# Side-chain changes in a nanobody modeled against SRP19

The target was the signal recognition particle 19 kDa protein from a Candidatus Bathyarchaeota archaeon.

Target sequence: MRSLCKVFTVKLPGKAIVWLVYLDANLPRRLGRKVPKSLAIEAPTLSELTEACKRLKLEFQLREDARYPRIWWGRRGYIIVDKFASKSKLLKTLALEIRRLRNEKAEYGRR

Starting nanobody, numbered sequentially along the chain: EVQLVESGGGVVQPGGSLRLSCVASRIISKDSLNAWYRQTPGNQRDWLATIFGLLGDDYADSVKGRFTVSRDNAKNTVYLQMNSLRPEDTALYYCRDFANNYWGQGTLVTVSS

Structure prediction before any mutation:
């Protein structure tokens, strides 16, 4: 009977948890970055991460106030998204989409 | 609106092979993400393999080296070649085209002696 709590945590199979800090260019890997710095995003926001998911037509759940344990004072939040690749390629895909979003805004703003 | 129809499932002995097909009702772009998943009763769908355009193909550790994805754009078809099948590969197999939000009905693969 008591195993239901542990089974509940296992009910995330097929999902990926993407912390905002995973994509942060201003963090070293030891503090949570999980993409190469060349692909990472300077000062990423949850709004950008969720917009990237919408552009990729991914269903996601947003958790805005969660603190990443190693940097409790840093950027907050994560999403839960359906897995569609290995964690590494999933994170790179999201980072590249955020870069595309920023490039589009920069081009529009220069007009 | 895209409809996806999976086929090629069946019963096979351990060590055997099957090739699954996924036919789309509309043209699949060569740059689209296409993925295969499987599901056992009472569980969530597990990701197996993805065709990336520029990032190359990707596989879950459980199937890497045994399964291969491919795409034939002329036929609007994505394939999953499954080799060295094991009893734990028994599942309902689904394909997905990320340009669209549809899942097919699935095709059943049973691996038993």
């Amino acid at each position: 009977m008591r195993s239901l709590c542990k089974v509940f945590t296992v009910k995330l199979p097929g999902k990926a948890i993407v912390w905002l800090v995973y994509l942060d260019a201003n963090l070293p890997r030891r503090l949570g970055r999980k993409v190469p710095k060349s692909l990472a995003i300077e000062a990423p926001t949850l709004s950008e991460l969720t917009e990237a998911c919408k552009r990729l037509k991914l269903e996601f759940q947003l958790r805005e106030d969660a603190r990443y344990p190693r940097i409790w004072w840093g950027r907050r939040g994560y999403i839960i998204v359906d897995k569609f690749a290995s964690k590494s390629k999933l994170l790179k895909t999201l980072a590249l989409e955020i870069r595309r979003l920023r490039n589009e805004k920069a081009e529009y703003g220069r007009r | 609106e895209v409809q996806l129809v999976e086929s090629g499932g069946g019963v096979v002995q351990p060590g055997g092979s099957l090739r699954l097909s996924c036919v789309a009702s509309r043209i699949i772009s060569k740059d689209s993400l296409n993925a295969w998943y499987r599901q056992t009763p009472g569980n969530q769908r597990d990701w197996l393999a993805t065709i990336f355009g520029l990032l190359g193909d990707d596989y879950a550790d459980s199937v890497k080296g045994r399964f291969t994805v491919s795409r034939d754009n002329a036929k609007n078809t994505v394939y999953l070649q499954m080799n060295s099948l094991r009893p734990e590969d028994t599942a309902l197999y689904y394909c997905r085209d990320f340009a669209n939000n549809y899942w097919g009905q699935g095709t059943l693969v049973t691996v038993s002696s």

All structures and binding effects were computed, and none has been tested by experiment.

## CDR2 and the CDR3 loop

The F52P/D57I mutant, altered in CDR2, left predicted binding about level with the starting design. Proline gave up the contacts of the binder's Phe52 with target Phe84, Ala85 and Lys89, while Ile57 kept the backbone hydrogen bond to that lysine. The contacts did not explain why the lost packing was tolerated, and the starting design remained the running best.

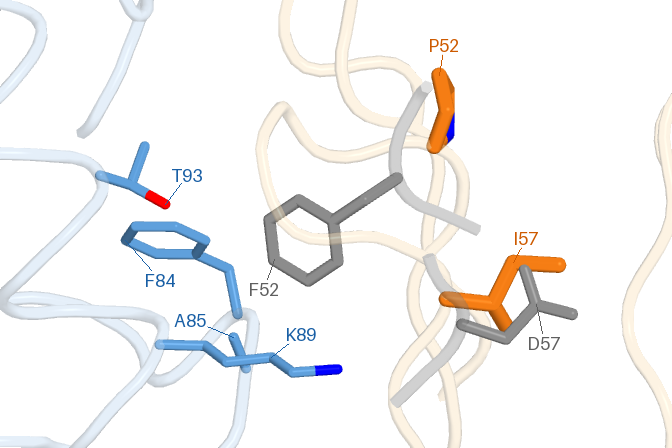
F52P/D57I beside target Phe84, Ala85, Lys89 and Thr93, with old side chains gray, new ones orange and target residues blue. These views use one predicted model apiece and draw its polar contacts as dashes; a bond that most other predictions lack is treated as absent in the text.

D58T/N101Q brought a large predicted loss. In CDR2, Asp58 had hydrogen-bonded to the side chain and backbone of target Ser86 and rested against Lys89, whereas Asn101 in CDR3 had only grazed target Lys57. The mutant could not be placed reliably on the target. Removal of the well-connected aspartate was the likelier cause, although the changes were not separated.

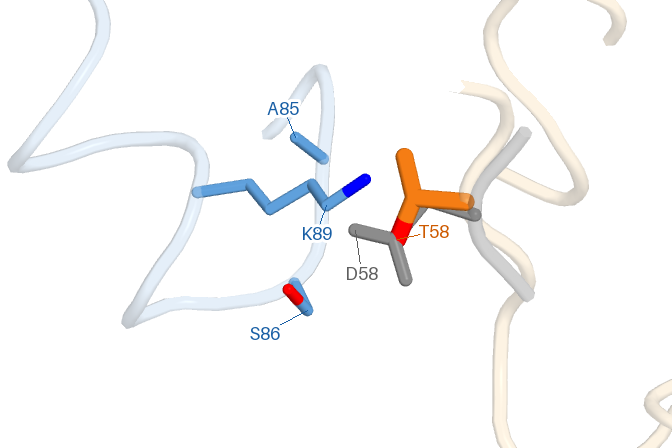
D58T with target Ala85, Ser86 and Lys89.

The CDR3 mutant A99S/N101T was a better predicted binder and became the running best. Thr101 packed against target Lys57, which asparagine had only brushed, while Ser99 lost the backbone hydrogen bond that alanine had made to it. The binder's Phe52 also lost contact with target Phe84. Threonine's methyl group may have suited the hydrocarbon stem of the lysine, but neither change could be credited alone.

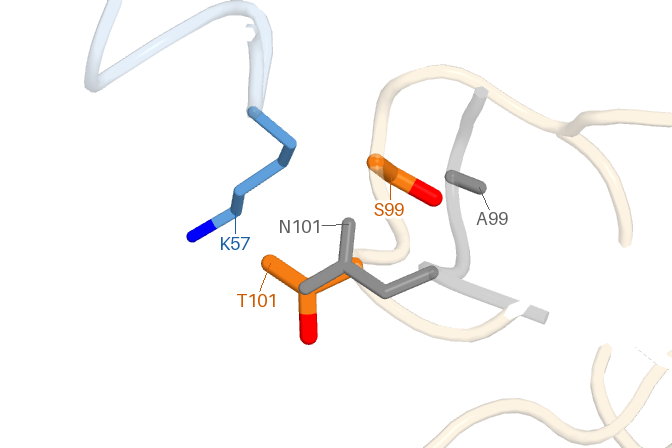
A99S/N101T next to target Lys57.

A large predicted loss followed F52A/L55A in CDR2, and no dependable binding orientation emerged. Phe52 had lain against target Ala85 and Lys89, and Leu55 had touched target Leu96 while hydrogen-bonding to Lys89 through its backbone. Two alanines probably left too little nonpolar surface to cover this helix.

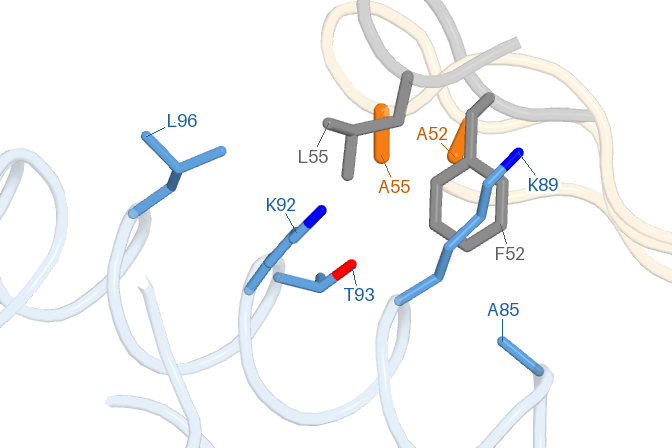
F52A/L55A with target Ala85, Lys89, Lys92, Thr93 and Leu96.

## The CDR1 and CDR3 margins

L33Y/S99V produced no clear predicted gain or loss and was not kept. In CDR1, Tyr33 exchanged leucine's contact with target Phe84 for contacts with target Leu56 and Thr93, and the binder's Phe52 also reached Thr93. Val99 in CDR3, like serine, only skimmed target Lys57. The packing appeared to have shifted without improving.

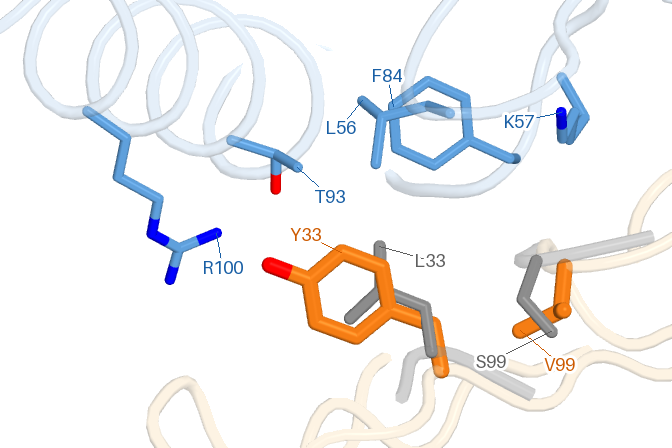
L33Y/S99V among target Leu56, Lys57, Phe84, Thr93 and Arg100.

Predicted binding was again about unchanged with N34L/T101S, which was set aside. Position 34 in CDR1 made no consistent target contact with either side chain, and Ser101 lost threonine's packing on target Lys57. The binder's Arg96 traded its hydrogen bond to that lysine's backbone for a salt bridge with target Asp82, and Phe52 regained target Phe84. These shifts may have offset one another.

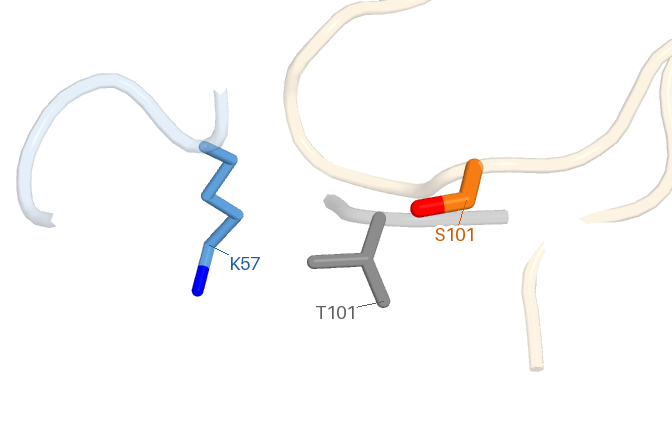
T101S beside target Lys57.

S99W made a poorer predicted binder. Despite its size, tryptophan engaged target Lys57 no more than serine had, so the bulky ring added no evident packing at this CDR3 position. The contacts alone did not account for the loss.

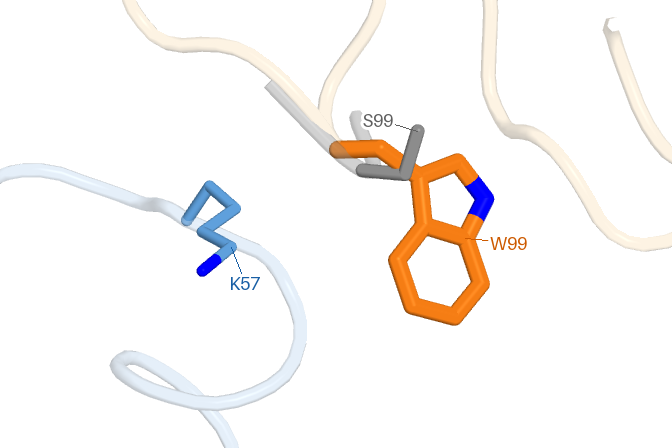
S99W near target Lys57.

## The nonpolar surface around target Phe84

The single CDR3 change F98D caused a large predicted loss. Phe98 had packed against target Leu58 and Phe84, and with aspartate the complex could not be modeled with confidence. A small, charged side chain was presumably a poor substitute for an aromatic ring against these hydrophobic residues.

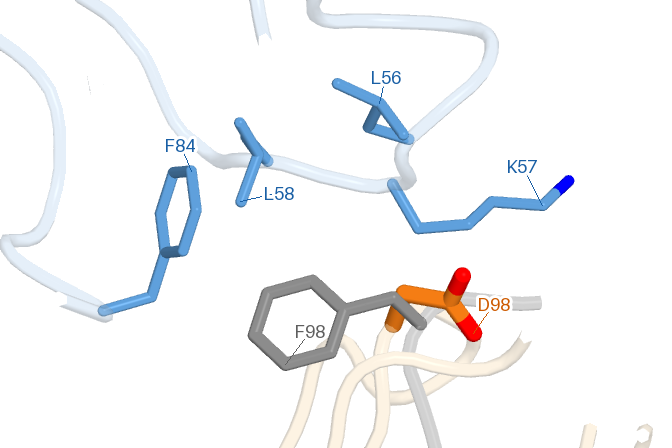
F98D with target Leu56, Lys57, Leu58 and Phe84.

D57W/F98V was also a much poorer predicted binder, with no reliable placement. The binder's Asp57 had contributed a backbone hydrogen bond to target Lys89. Valine kept position 98 nonpolar but may have been too short to span target Leu58 and Phe84, although the tryptophan could have shared the blame.

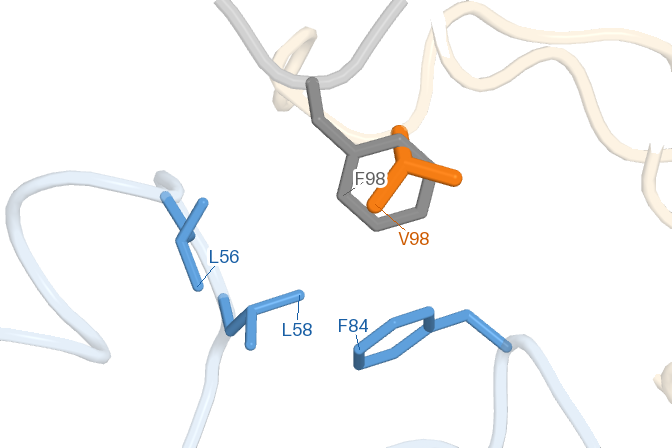
F98V with target Leu56, Leu58 and Phe84.

For F52I/R96G, the result was a large predicted loss and an uncertain binding orientation. It replaced the CDR2 ring that met target Ala85 and Lys89, along with the CDR3 arginine that hydrogen-bonded to the backbone of target Lys57. Glycine could not supply that side-chain bond and may have loosened the loop, but its effect was not separable from that of isoleucine.

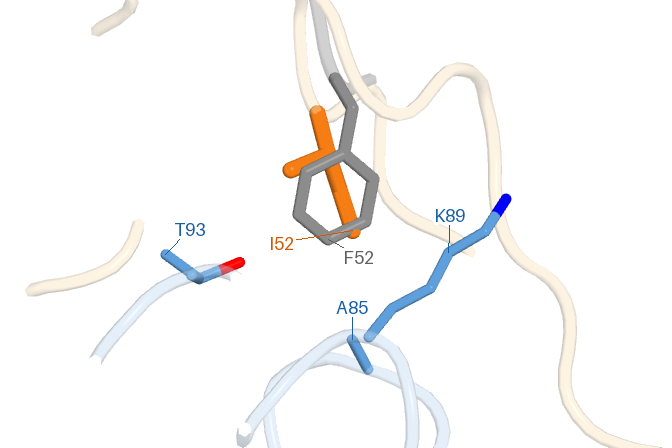
F52I beside target Ala85, Lys89 and Thr93.

F52L gave a predicted gain and became the running best. Leucine retained the contacts with target Ala85 and Lys89 and restored packing on Phe84. The binder's Leu55 now also reached target Lys92 and Thr93, and framework Gln44 met target Pro13. A smaller, flexible nonpolar side chain may have let CDR2 settle more closely against the helix.

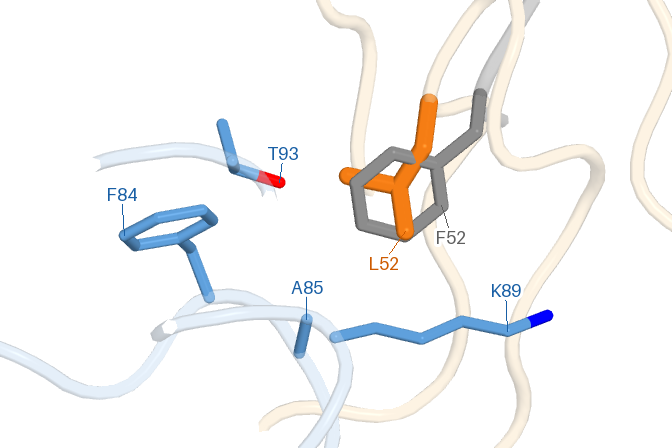
F52L with target Phe84, Ala85, Lys89 and Thr93.

## The Ser86–Lys89 segment and the Lys57 edge of the target

With D57L/N100T, the nanobody was a better predicted binder, and both changes were carried forward. Leu57 in CDR2 preserved the backbone hydrogen bond to target Lys89, and Thr100 in CDR3 stayed in marginal contact with target Lys57, as asparagine had. The contacts revealed neither the reason for the gain nor which change supplied it.

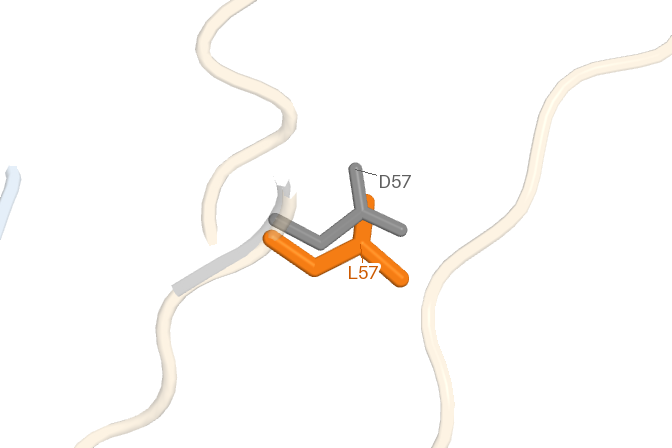
D57L, with no target residue near enough to be drawn.

L33M/D58G led to a large predicted loss. In CDR1, Met33 packed on target Phe84 and Thr93, where leucine had only brushed target Leu56 and Thr93. Gly58, however, lost both hydrogen bonds to target Ser86 and the contact with Lys89. The added packing probably could not make up for this polar anchor.

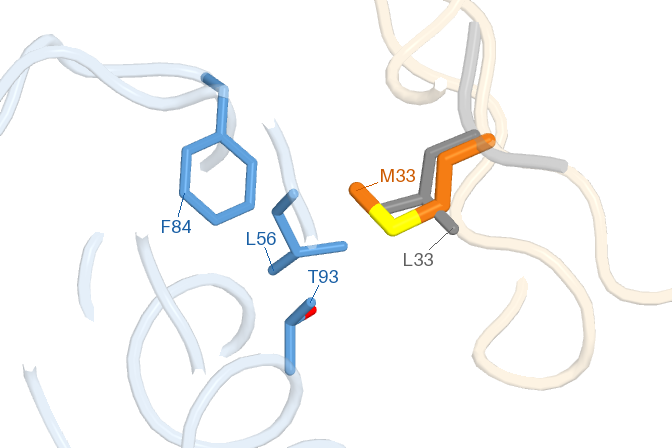
L33M with target Leu56, Phe84 and Thr93.

The CDR2 mutant L52N/L55I was a poorer predicted binder. Polar Asn52 lost leucine's contacts with target Phe84, Ala85 and Lys89. Ile55 kept the backbone hydrogen bond to Lys89 and packed on it, but no longer reached target Lys92, Thr93 or Leu96. Reduced coverage of the helix likely outweighed new packing of the binder's Leu33 on target Phe84 and Asp58 on target Ser86.

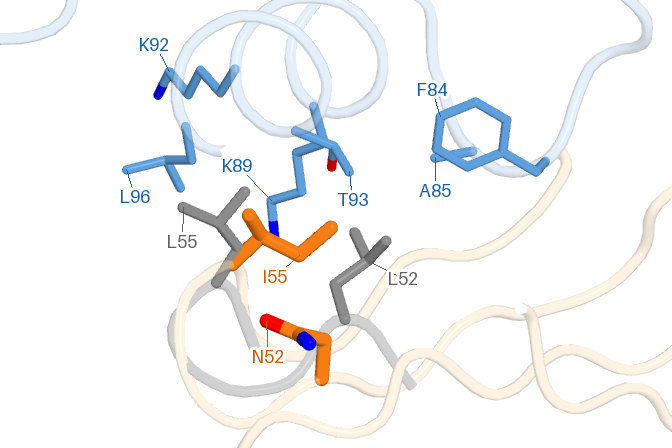
L52N/L55I with target Phe84, Ala85, Lys89, Lys92, Thr93 and Leu96.

D58Q alone produced a large predicted loss. Glutamine still formed both hydrogen bonds to target Ser86 and packed on Ala85 and Lys89, but the binder's Leu57 lost its backbone bond to Lys89. Hydrogen bonding to Ser86 was therefore not sufficient. Aspartate's particular geometry, or its negative charge near the lysine, may have been what threonine, glycine and glutamine all lacked.

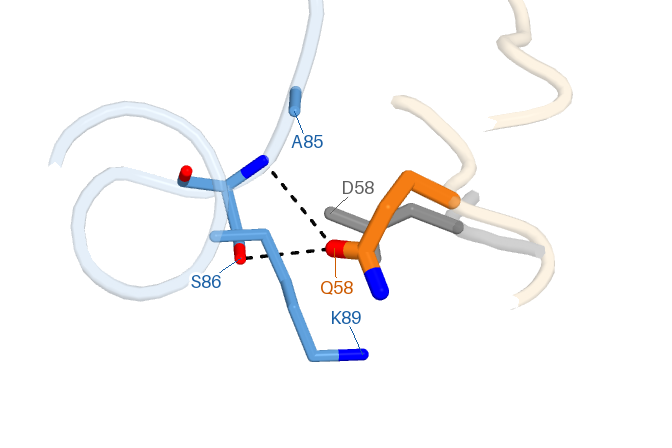
D58Q beside target Ala85, Ser86 and Lys89.

S99A/T100N, which restored two starting residues in CDR3, registered a predicted loss. Both positions made only glancing contact with target Lys57 before and after. The result favored the serine and threonine pair, although the contacts did not show why.

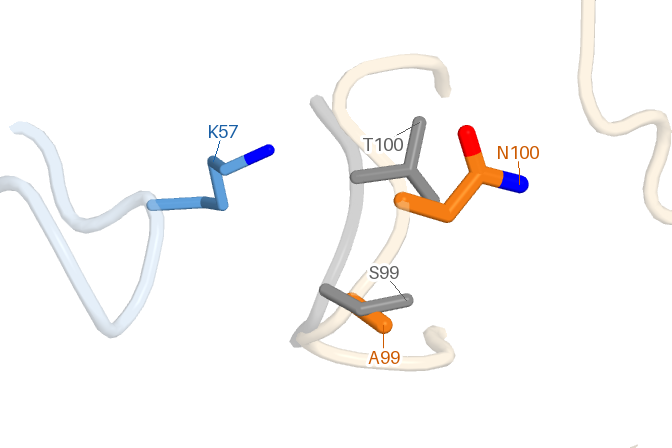
S99A/T100N near target Lys57.

The L57Q/S99W mutant was a much poorer predicted binder. Gln57 kept its backbone hydrogen bond to target Lys89, but the binder's Leu55 lost its own, and Trp99 again only grazed target Lys57. Tryptophan had been unfavorable by itself, and a disturbance of CDR2 may have added to the cost.

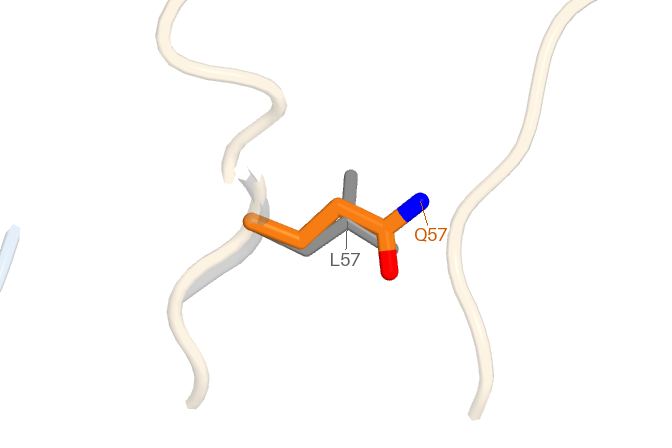
L57Q, with no target residue within drawing range.

## The assembled interface

The best design overall carried F52L/D57L/A99S/N100T/N101T. It was a much better predicted binder than the starting nanobody, and its interface was modeled with confidence.

Final sequence: EVQLVESGGGVVQPGGSLRLSCVASRIISKDSLNAWYRQTPGNQRDWLATILGLLGLDYADSVKGRFTVSRDNAKNTVYLQMNSLRPEDTALYYCRDFSTTYWGQGTLVTVSS

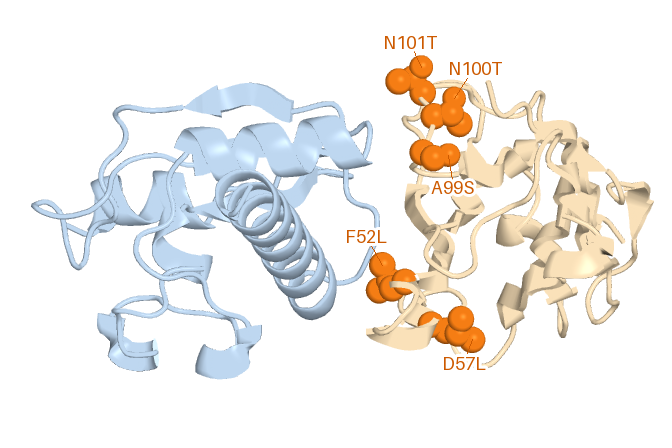
The whole final complex, with the target pale blue, the binder pale orange and the side chains that differ from the start as orange spheres.

The predictions favored nonpolar coverage of target Phe84 and its surroundings. The binder's Phe98 supplied a large ring against target Leu58 and Phe84, and Leu52 and Leu55 extended the packing along the Lys89 helix. Framework Tyr37, Trp47 and Thr50, which were never varied, hydrogen-bonded to the backbone of target Lys83 and Phe84, with Trp47 also packing along that loop.

Among the binder's polar residues, the predictions favored Asp58 facing target Ser86 and Lys89, and were consistent with keeping Arg96 bonded to the backbone of target Lys57. Backbone hydrogen bonds from binder positions 55 and 57 held target Lys89, and the best design had leucine at both, with small hydroxyl-bearing side chains at 99 to 101. The predictions argued against replacing Asp58, putting a small or charged residue at 98, trimming both 52 and 55 to alanine, or placing tryptophan at 99.